Scientist: The target is Sentrin-specific protease 8 from Cyclorrhapha, with this sequence: MSSYTHADPIALSFNDTCLRMSDVQLLQGPHWLNDQILSFYYEYLEKVKYKNNPDLLFVAPEVTQCMKLTDDDELETVFNQLEAPRKQFIFFALNDNESTQAGGTHWSLLVFSRPEKTFFHFDSWGNNNSLASQQFVHQIKVALNCRQCHIKPIRCLQQANGYDCGIHVICMTDNIADYVNRYECVEGVGPLHQDIISAKRSELLKLIQSLGGKV

The starting nanobody, numbered sequentially rather than by an antibody scheme, is: QVQLQESGGGLVQAGGSLRLSCAASGNTFNINIMGWYRQAPGKEREFVAGIPDDGDSNYADSVKGRFTISRDNAKNTVYLQMNSLKPEDTAVYYCAVRQNGADPDGTFKRYWGQGTQVTVSS

The predicted pose of the binder on its target:
Amino acid sequence: MSSYTHADPIALSFNDTCLRMSDVQLLQGPHWLNDQILSFYYEYLEKVKYKNNPDLLFVAPEVTQCMKLTDDDELETVFNQLEAPRKQFIFFALNDNESTQAGGTHWSLLVFSRPEKTFFHFDSWGNNNSLASQQFVHQIKVALNCRQCHIKPIRCLQQANGYDCGIHVICMTDNIADYVNRYECVEGVGPLHQDIISAKRSELLKLIQSLGGKV
Amino acid sequence: QVQLQESGGGLVQAGGSLRLSCAASGNTFNINIMGWYRQAPGKEREFVAGIPDDGDSNYADSVKGRFTISRDNAKNTVYLQMNSLKPEDTAVYYCAVRQNGADPDGTFKRYWGQGTQVTVSS
Repeated sequence: MSSYTHADPIALSFNDTCLRMSDVQLLQGPHWLNDQILSFYYEYLEKVKYKNNPDLLFVAPEVTQCMKLTDDDELETVFNQLEAPRKQFIFFALNDNESTQAGGTHWSLLVFSRPEKTFFHFDSWGNNNSLASQQFVHQIKVALNCRQCHIKPIRCLQQANGYDCGIHVICMTDNIADYVNRYECVEGVGPLHQDIISAKRSELLKLIQSLGGKV
Repeated sequence: QVQLQESGGGLVQAGGSLRLSCAASGNTFNINIMGWYRQAPGKEREFVAGIPDDGDSNYADSVKGRFTISRDNAKNTVYLQMNSLKPEDTAVYYCAVRQNGADPDGTFKRYWGQGTQVTVSS
């Protein structure tokens, strides 16, 4: 696509994120969410919704992708810059992006719980990201001072179509963040229901408008 | 500005019971969550049980059904009843509280006790 800039105006400028109208349009139809929408939402959770809880960290998807390419020595520096050693619960939106240029991407959610010594993996498409999550956890667990931590796949609501994995990640993040904010553990979190998934695109559009954005 | 005093630890045989207590003093305004954590030798501190001010409790899987947390909000005291103790429950047990909104910037604050030793002999 040509970079014809006046054809894709800024819809919302919010802290360190910028959504363009083409990003917002992904919420309006049967479209996959991109990393810009996920990054915006994670920043909103950190800077607005959970600003008072210093135990929570929402890692931007772009940072998670960079970590995959970062040597062990430098990973500790990246996590220190995020203040991760002081964080009790860390949320990663995990992409199955491979070096091959094959088809679409799939988002799943990985939640690190320091008090439970566990990485919880939630995949709305069976076990699609099982290998990706195991490789990522193996790579980062030393830098998080949790060599003995285990990954635990969690049964969660499965997506009913091929394009809502990003919506599932957002809704699962909401559900788990609310739970850990209240109970300080992930075990025991209740299930999502399809009506929450179905309503989320409209809720995100309303959120963008409430922050002064165009939809 | 919150001080925590644990008590009730000790030596007990496997299958036995202990009850831990932790009293909060000082600036106890808005103690939202009270809980117990433990640290075995050579291991990292781990969550045991937590109870928010409105009553529902949570437990680590390893203690569910054996341990019971409760709190007395009037006394700012949290309790941990530990039944059917196992040697793997041996650890220093720490009381922790989260205080909401006590600082001018609204940031939550967490305070820890000094810990009490629990030793379960086989």

Colleague: All the structures and effects we discuss come from computation, not from experiment.

Scientist: Is predicted binding enhanced by p.Asp54Ile, in the binder's CDR2 loop?

Colleague: No, it is greatly diminished. Binder Asp54 forms a salt bridge with target Arg182, and isoleucine has no charge to offer that arginine. The mutant has no reliable placement on the target, so its new contacts are unknown, but losing the charge pair is a likely cause. The starting design remains the parent, the best design so far and the one that receives the next change.

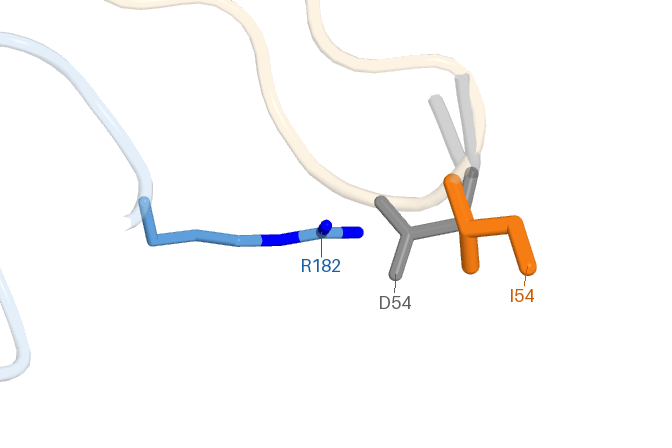
Binder change p.Asp54Ile is overlaid on the parent's pose near target Arg182, with the old side chain gray, the new one orange and the target blue. The close-ups each come from a single predicted structure, whose polar contacts are dashed; some don't hold up in repeat predictions, and the text doesn't count them.

Scientist: True or false: with p.Arg98Glu in CDR3, the binder is no longer predicted to bind as well as the parent.

Colleague: True, it is expected to bind far less well. Binder Arg98 hydrogen-bonds to the backbone of target Asn181. Glutamate cannot donate that bond, and it would bring negative charge near target Asp55 and Glu184. Either could explain why no convincing complex emerges.

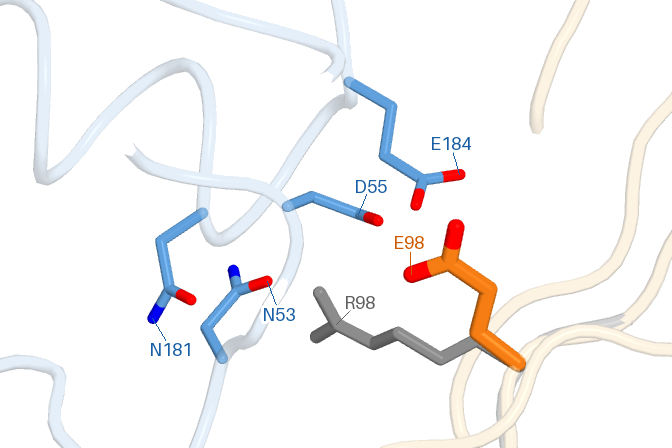
Binder change p.Arg98Glu is overlaid on the parent's pose beside target Asn53, Asp55, Asn181 and Glu184.

Scientist: Does p.Gly106Phe, also in CDR3, gain or lose affinity compared with the parent?

Colleague: It loses much of its predicted affinity. Binder Gly106 only grazes target Asn52, and the mutant's placement is uncertain, so contacts explain little. Perhaps the loop needs glycine's backbone freedom or lacks room for a ring.

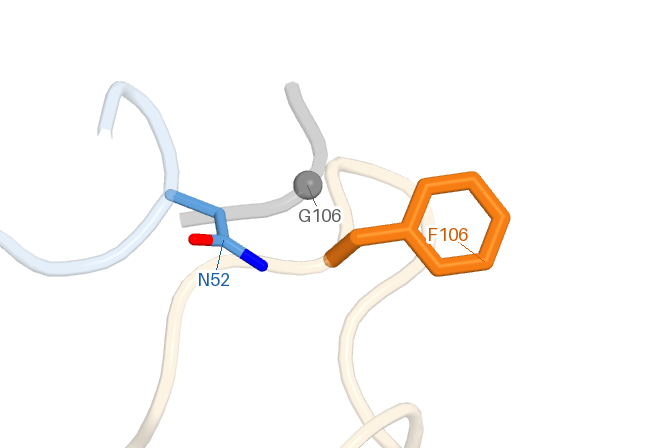
Binder change p.Gly106Phe is shown with target Asn52.

Scientist: Is binding enhanced by the CDR3 mutant p.Asn100Ile/p.Ala102Thr?

Colleague: Yes, predicted binding is greatly enhanced. Neither position touches the target consistently, before or after. However, binder Asp105 now rests against target Lys51 and forms a salt bridge with it. Isoleucine and threonine both branch close to the backbone, so they may favor a loop shape that presents Asp105, though neither can be credited alone. This mutant becomes the parent.

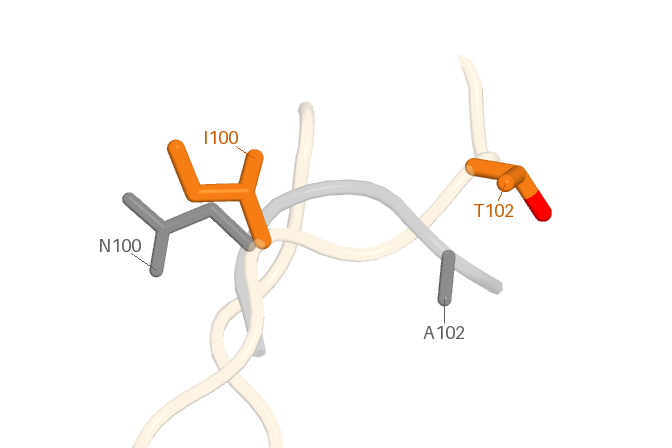
Binder changes p.Asn100Ile/p.Ala102Thr are shown, with no target residue near enough to draw.

Scientist: True or false: with p.Phe108Tyr/p.Arg110Lys in CDR3, the binder falls short of this parent.

Colleague: True, modelled binding is far weaker, with no dependable docking. In the parent, binder Phe108 lies against target Asn52 and Asn53, with a hydrogen bond between its backbone and that of Asn52. Binder Arg110 forms salt bridges with target Asp55 and Glu184. Tyrosine's added hydroxyl may not fit, or lysine may not span those acids as arginine's broad tip does.

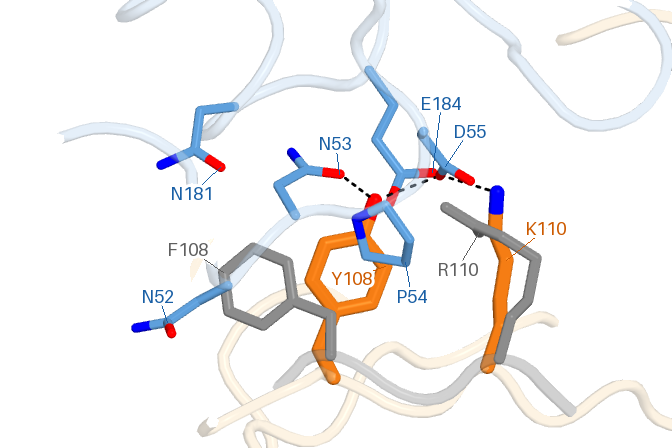
Binder changes p.Phe108Tyr/p.Arg110Lys are shown with target Asn52, Asn53, Asp55 and Glu184.

Scientist: Explain whether p.Arg98Asn/p.Phe108Thr, in the same loop, gains or loses affinity.

Colleague: It loses heavily in the prediction, and its position on the target is unresolved. In this parent, binder Arg98 pairs with target Glu184 as well as bonding to the Asn181 backbone. Asparagine lacks that reach and charge, while threonine offers target Asn52 and Asn53 much less surface than phenylalanine. Either loss might be enough.

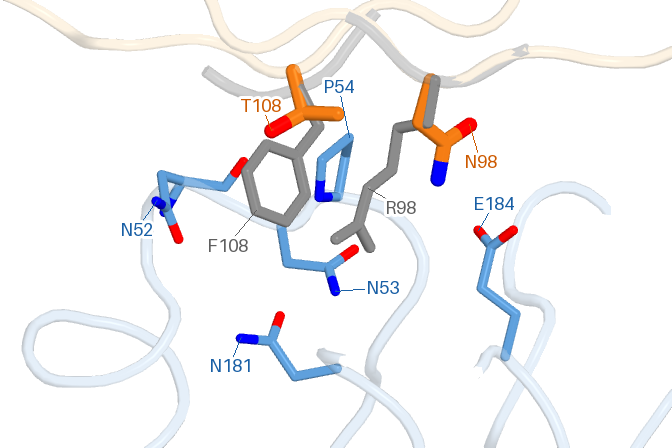
Binder changes p.Arg98Asn/p.Phe108Thr are overlaid on the parent's pose near target Asn52, Asn53, Asn181 and Glu184.

Scientist: Is binding enhanced by p.Ile33Asp/p.Phe108Leu, in CDR1 and CDR3?

Colleague: No, computed binding is sharply diminished. Binder Ile33 sits against target Glu184, where aspartate would probably be repelled. Leucine keeps binder position 108 hydrophobic but gives up the flat ring beside target Asn52 and Asn53. No trustworthy complex results, and the changes cannot be judged separately.

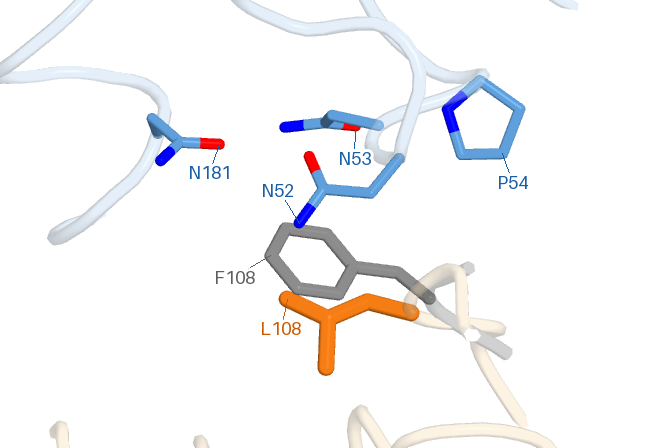
Binder change p.Phe108Leu is overlaid on the parent's pose beside target Asn52, Asn53, Pro54 and Asn181.

Scientist: True or false: with p.Pro52Tyr in CDR2, the binder no longer matches the parent.

Colleague: True, it is predicted to bind much less well. Binder Pro52 nestles against target Tyr183, whereas the mutant finds no clear fit. Proline's compact ring suits an aromatic neighbor and restrains the backbone, so a tyrosine there may crowd the site or loosen the loop.

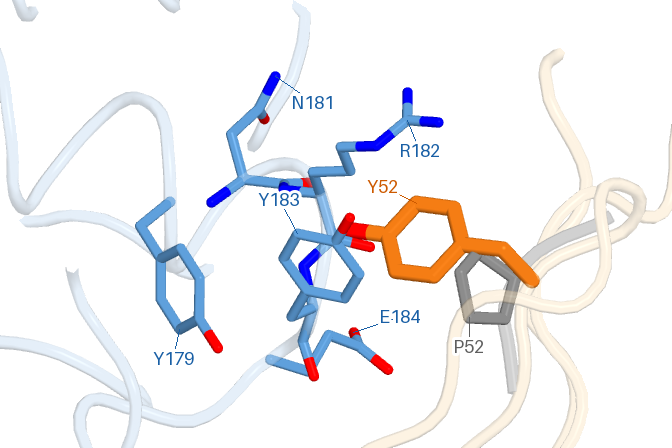
Binder change p.Pro52Tyr is overlaid on the parent's pose near target Tyr179, Arg182, Tyr183 and Glu184.

Scientist: Does p.Asp54Asn, in CDR2, gain or lose affinity?

Colleague: It loses a great deal of predicted affinity and cannot be placed reliably. Here the parent's Asp54 has a backbone hydrogen bond and a salt bridge with target Arg182. Asparagine keeps roughly the shape but removes the charge. Taken with the isoleucine result, that suggests the negative charge matters.

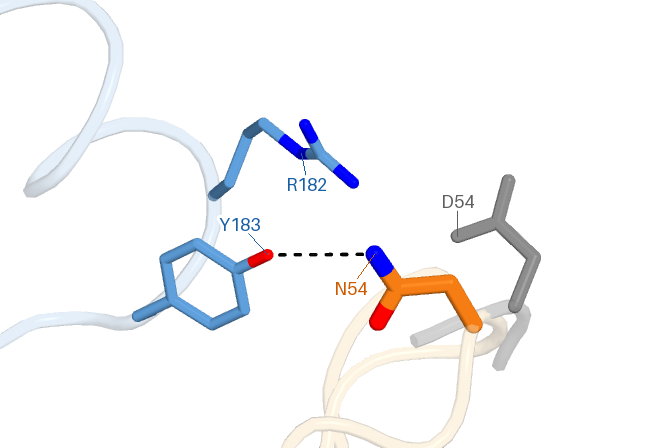
Binder change p.Asp54Asn is shown with target Arg182 and Tyr183.

Scientist: Is binding enhanced by p.Asn58Ala, further along CDR2?

Colleague: Yes, it is enhanced in the prediction. Binder Asn58 hydrogen-bonds to target Tyr179 and touches Tyr183 and Cys185, while alanine keeps only the Tyr183 contact. The contacts alone don't explain the gain. Possibly, stripping water from the amide costs more than its hydrogen bond returns. Ala58 is carried forward in the new parent.

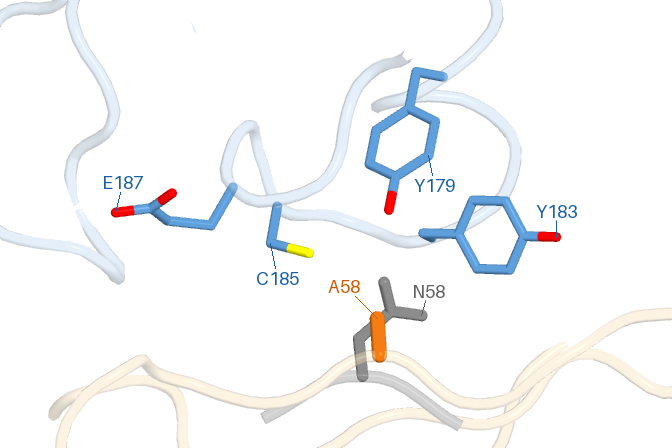
Binder change p.Asn58Ala is shown with target Tyr179, Tyr183, Cys185 and Glu187.

Scientist: True or false: p.Pro52Phe/p.Asp105Asn, in CDR2 and CDR3, binds less well than that parent.

Colleague: True, far less well by computation, with no settled binding arrangement. The parent's Pro52 lies against target Arg182 and Tyr183, where phenylalanine may be too bulky. Neutralizing binder Asp105 also removes the charge that pairs with target Lys51, so both changes could contribute.

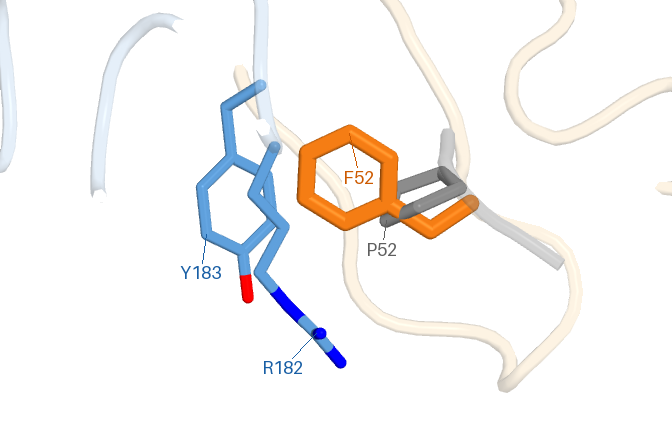
Binder change p.Pro52Phe is overlaid on the parent's pose beside target Arg182 and Tyr183.

Scientist: Explain whether p.Ile33Phe/p.Pro52Gln, in CDR1 and CDR2, gains or loses affinity.

Colleague: It loses predicted affinity by a wide margin. Binder Ile33 touches target Arg182 and Glu184, whereas Phe33 touches Tyr183 and Glu184. Binder Gln52 keeps proline's contacts with target Arg182 and Tyr183 and adds a hydrogen bond to the Arg182 backbone. Binder Asp56 also gains a salt bridge with that arginine. These contacts don't account for the loss, which may reflect a cost in loop shape.

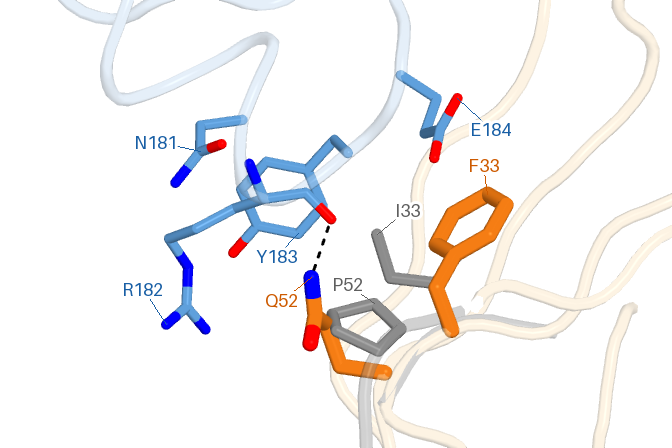
Binder changes p.Ile33Phe/p.Pro52Gln are shown with target Asn181, Arg182, Tyr183 and Glu184.

Scientist: Is binding enhanced by p.Pro52Asn alone?

Colleague: No, modelled binding is diminished. The binder's new asparagine only brushes target Arg182 and Tyr183, which proline rests against. Binder Asp56 again pairs with target Arg182, but binder Arg98 loses its salt bridge to target Glu184. Proline may therefore help position the interface beyond its own neighbors.

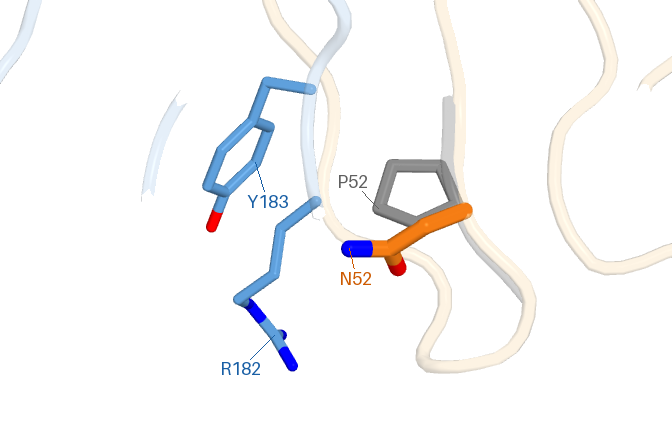
Binder change p.Pro52Asn is shown with target Arg182 and Tyr183.

Scientist: True or false: with p.Phe108His/p.Arg110Asn in CDR3, the binder no longer binds as well as the parent.

Colleague: True, expected binding is far weaker, and the docking is uncertain. Histidine offers target Asn52 and Asn53 a smaller, more polar ring, and asparagine cannot replace arginine's salt bridges to target Asp55 and Glu184. Each replacement of binder Phe108 so far comes with another change, so its own importance remains an inference.

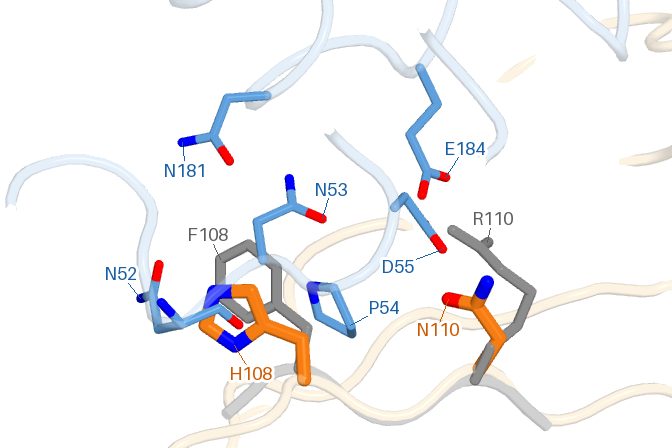
Binder changes p.Phe108His/p.Arg110Asn are overlaid on the parent's pose near target Asn52, Asn53, Asp55 and Glu184.

Scientist: Does p.Ile33Phe/p.Asp56Asn, in CDR1 and CDR2, gain or lose affinity?

Colleague: It gains predicted affinity and becomes the parent. Binder Phe33 again trades target Arg182 for Tyr183 while keeping Glu184. Binder Asp56 hardly reaches target Tyr183, but Asn56 makes a backbone hydrogen bond with it. Elsewhere, binder Arg98 settles against target Glu184, and framework Lys64 gains a salt bridge with target Glu187. Fuller engagement of Tyr183 may help, but neither change is isolated. Phe33 also appears in the much poorer Gln52 mutant, so it is no guarantee of a gain.

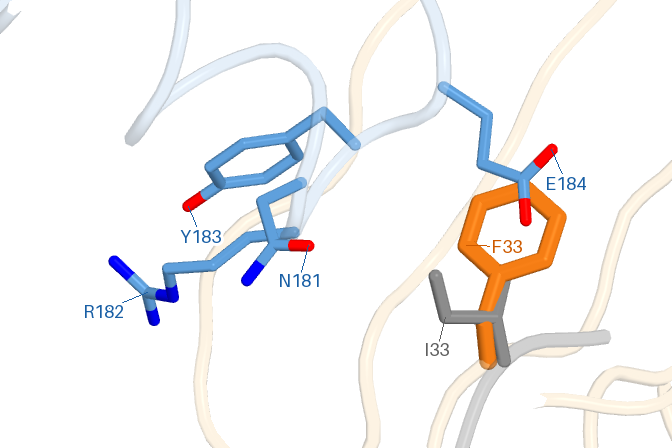
Binder change p.Ile33Phe is shown with target Asn181, Arg182, Tyr183 and Glu184.

Scientist: Is binding enhanced by p.Pro52Trp/p.Asp105Gly, in CDR2 and CDR3?

Colleague: No, it is predicted to be greatly diminished, with no credible complex. Tryptophan is probably too large for binder Pro52's place against target Tyr183. Glycine removes the side chain that touches and pairs with target Lys51, and may also slacken CDR3. The parent is kept.

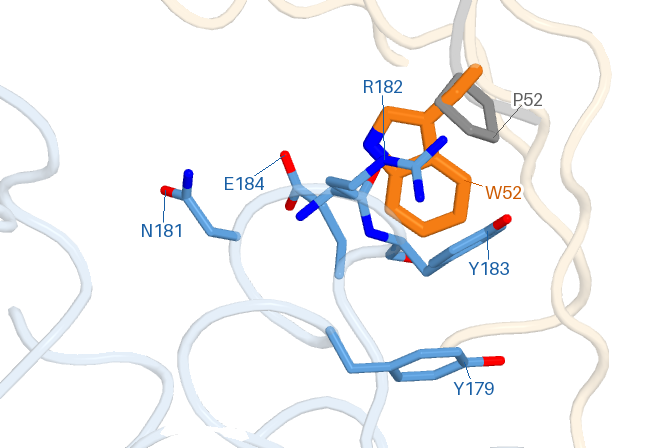
Binder change p.Pro52Trp is overlaid on the parent's pose near target Tyr179, Arg182, Tyr183 and Glu184.

Scientist: Which design is best overall?

Colleague: The one carrying p.Ile33Phe/p.Asp56Asn/p.Asn58Ala/p.Asn100Ile/p.Ala102Thr. It is predicted to bind far better than the start, with a confidently modelled interface. Its sequence is: QVQLQESGGGLVQAGGSLRLSCAASGNTFNINFMGWYRQAPGKEREFVAGIPDDGNSAYADSVKGRFTISRDNAKNTVYLQMNSLKPEDTAVYYCAVRQIGTDPDGTFKRYWGQGTQVTVSS

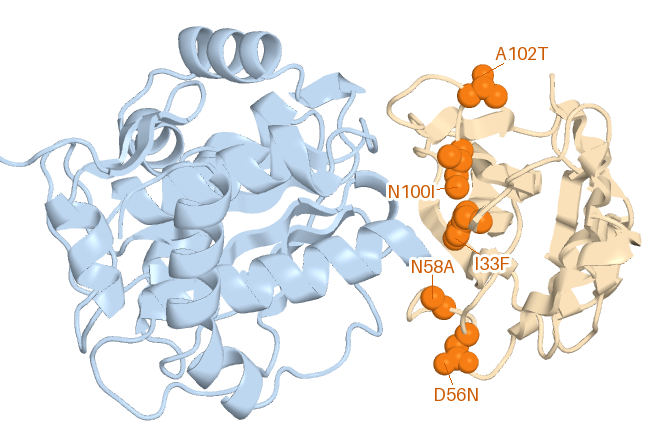
The final complex shows the target in pale blue and the binder in pale orange, with side chains that differ from the start as orange spheres.

Scientist: What does this target want from a binder?

Colleague: The predictions favor matched charges: binder Asp54 opposite target Arg182, Asp105 opposite target Lys51, Arg98 at target Glu184, and Arg110 between target Asp55 and Glu184. The binder's framework joins in, with Glu46 and Lys64 pairing with target Lys117 and Glu187, and Phe47 lying against target Pro115 and Cys185.

Around target Tyr183, they favor a binder with compact, rigid Pro52, small Ala58, and aromatic Phe33 together with neutral Asn56. In CDR3, they favor keeping Gly106 and the Phe108 ring beside target Asn52, with branched Ile100 and Thr102 as a pair that may shape the loop.

They argue against neutralizing binder Asp54, reversing the charge of Arg98, putting a bulky ring at position 106 or replacing Pro52. Changing Asp105, Phe108 or Arg110, or placing an acid at position 33, also looks risky, though that evidence comes only from combined changes.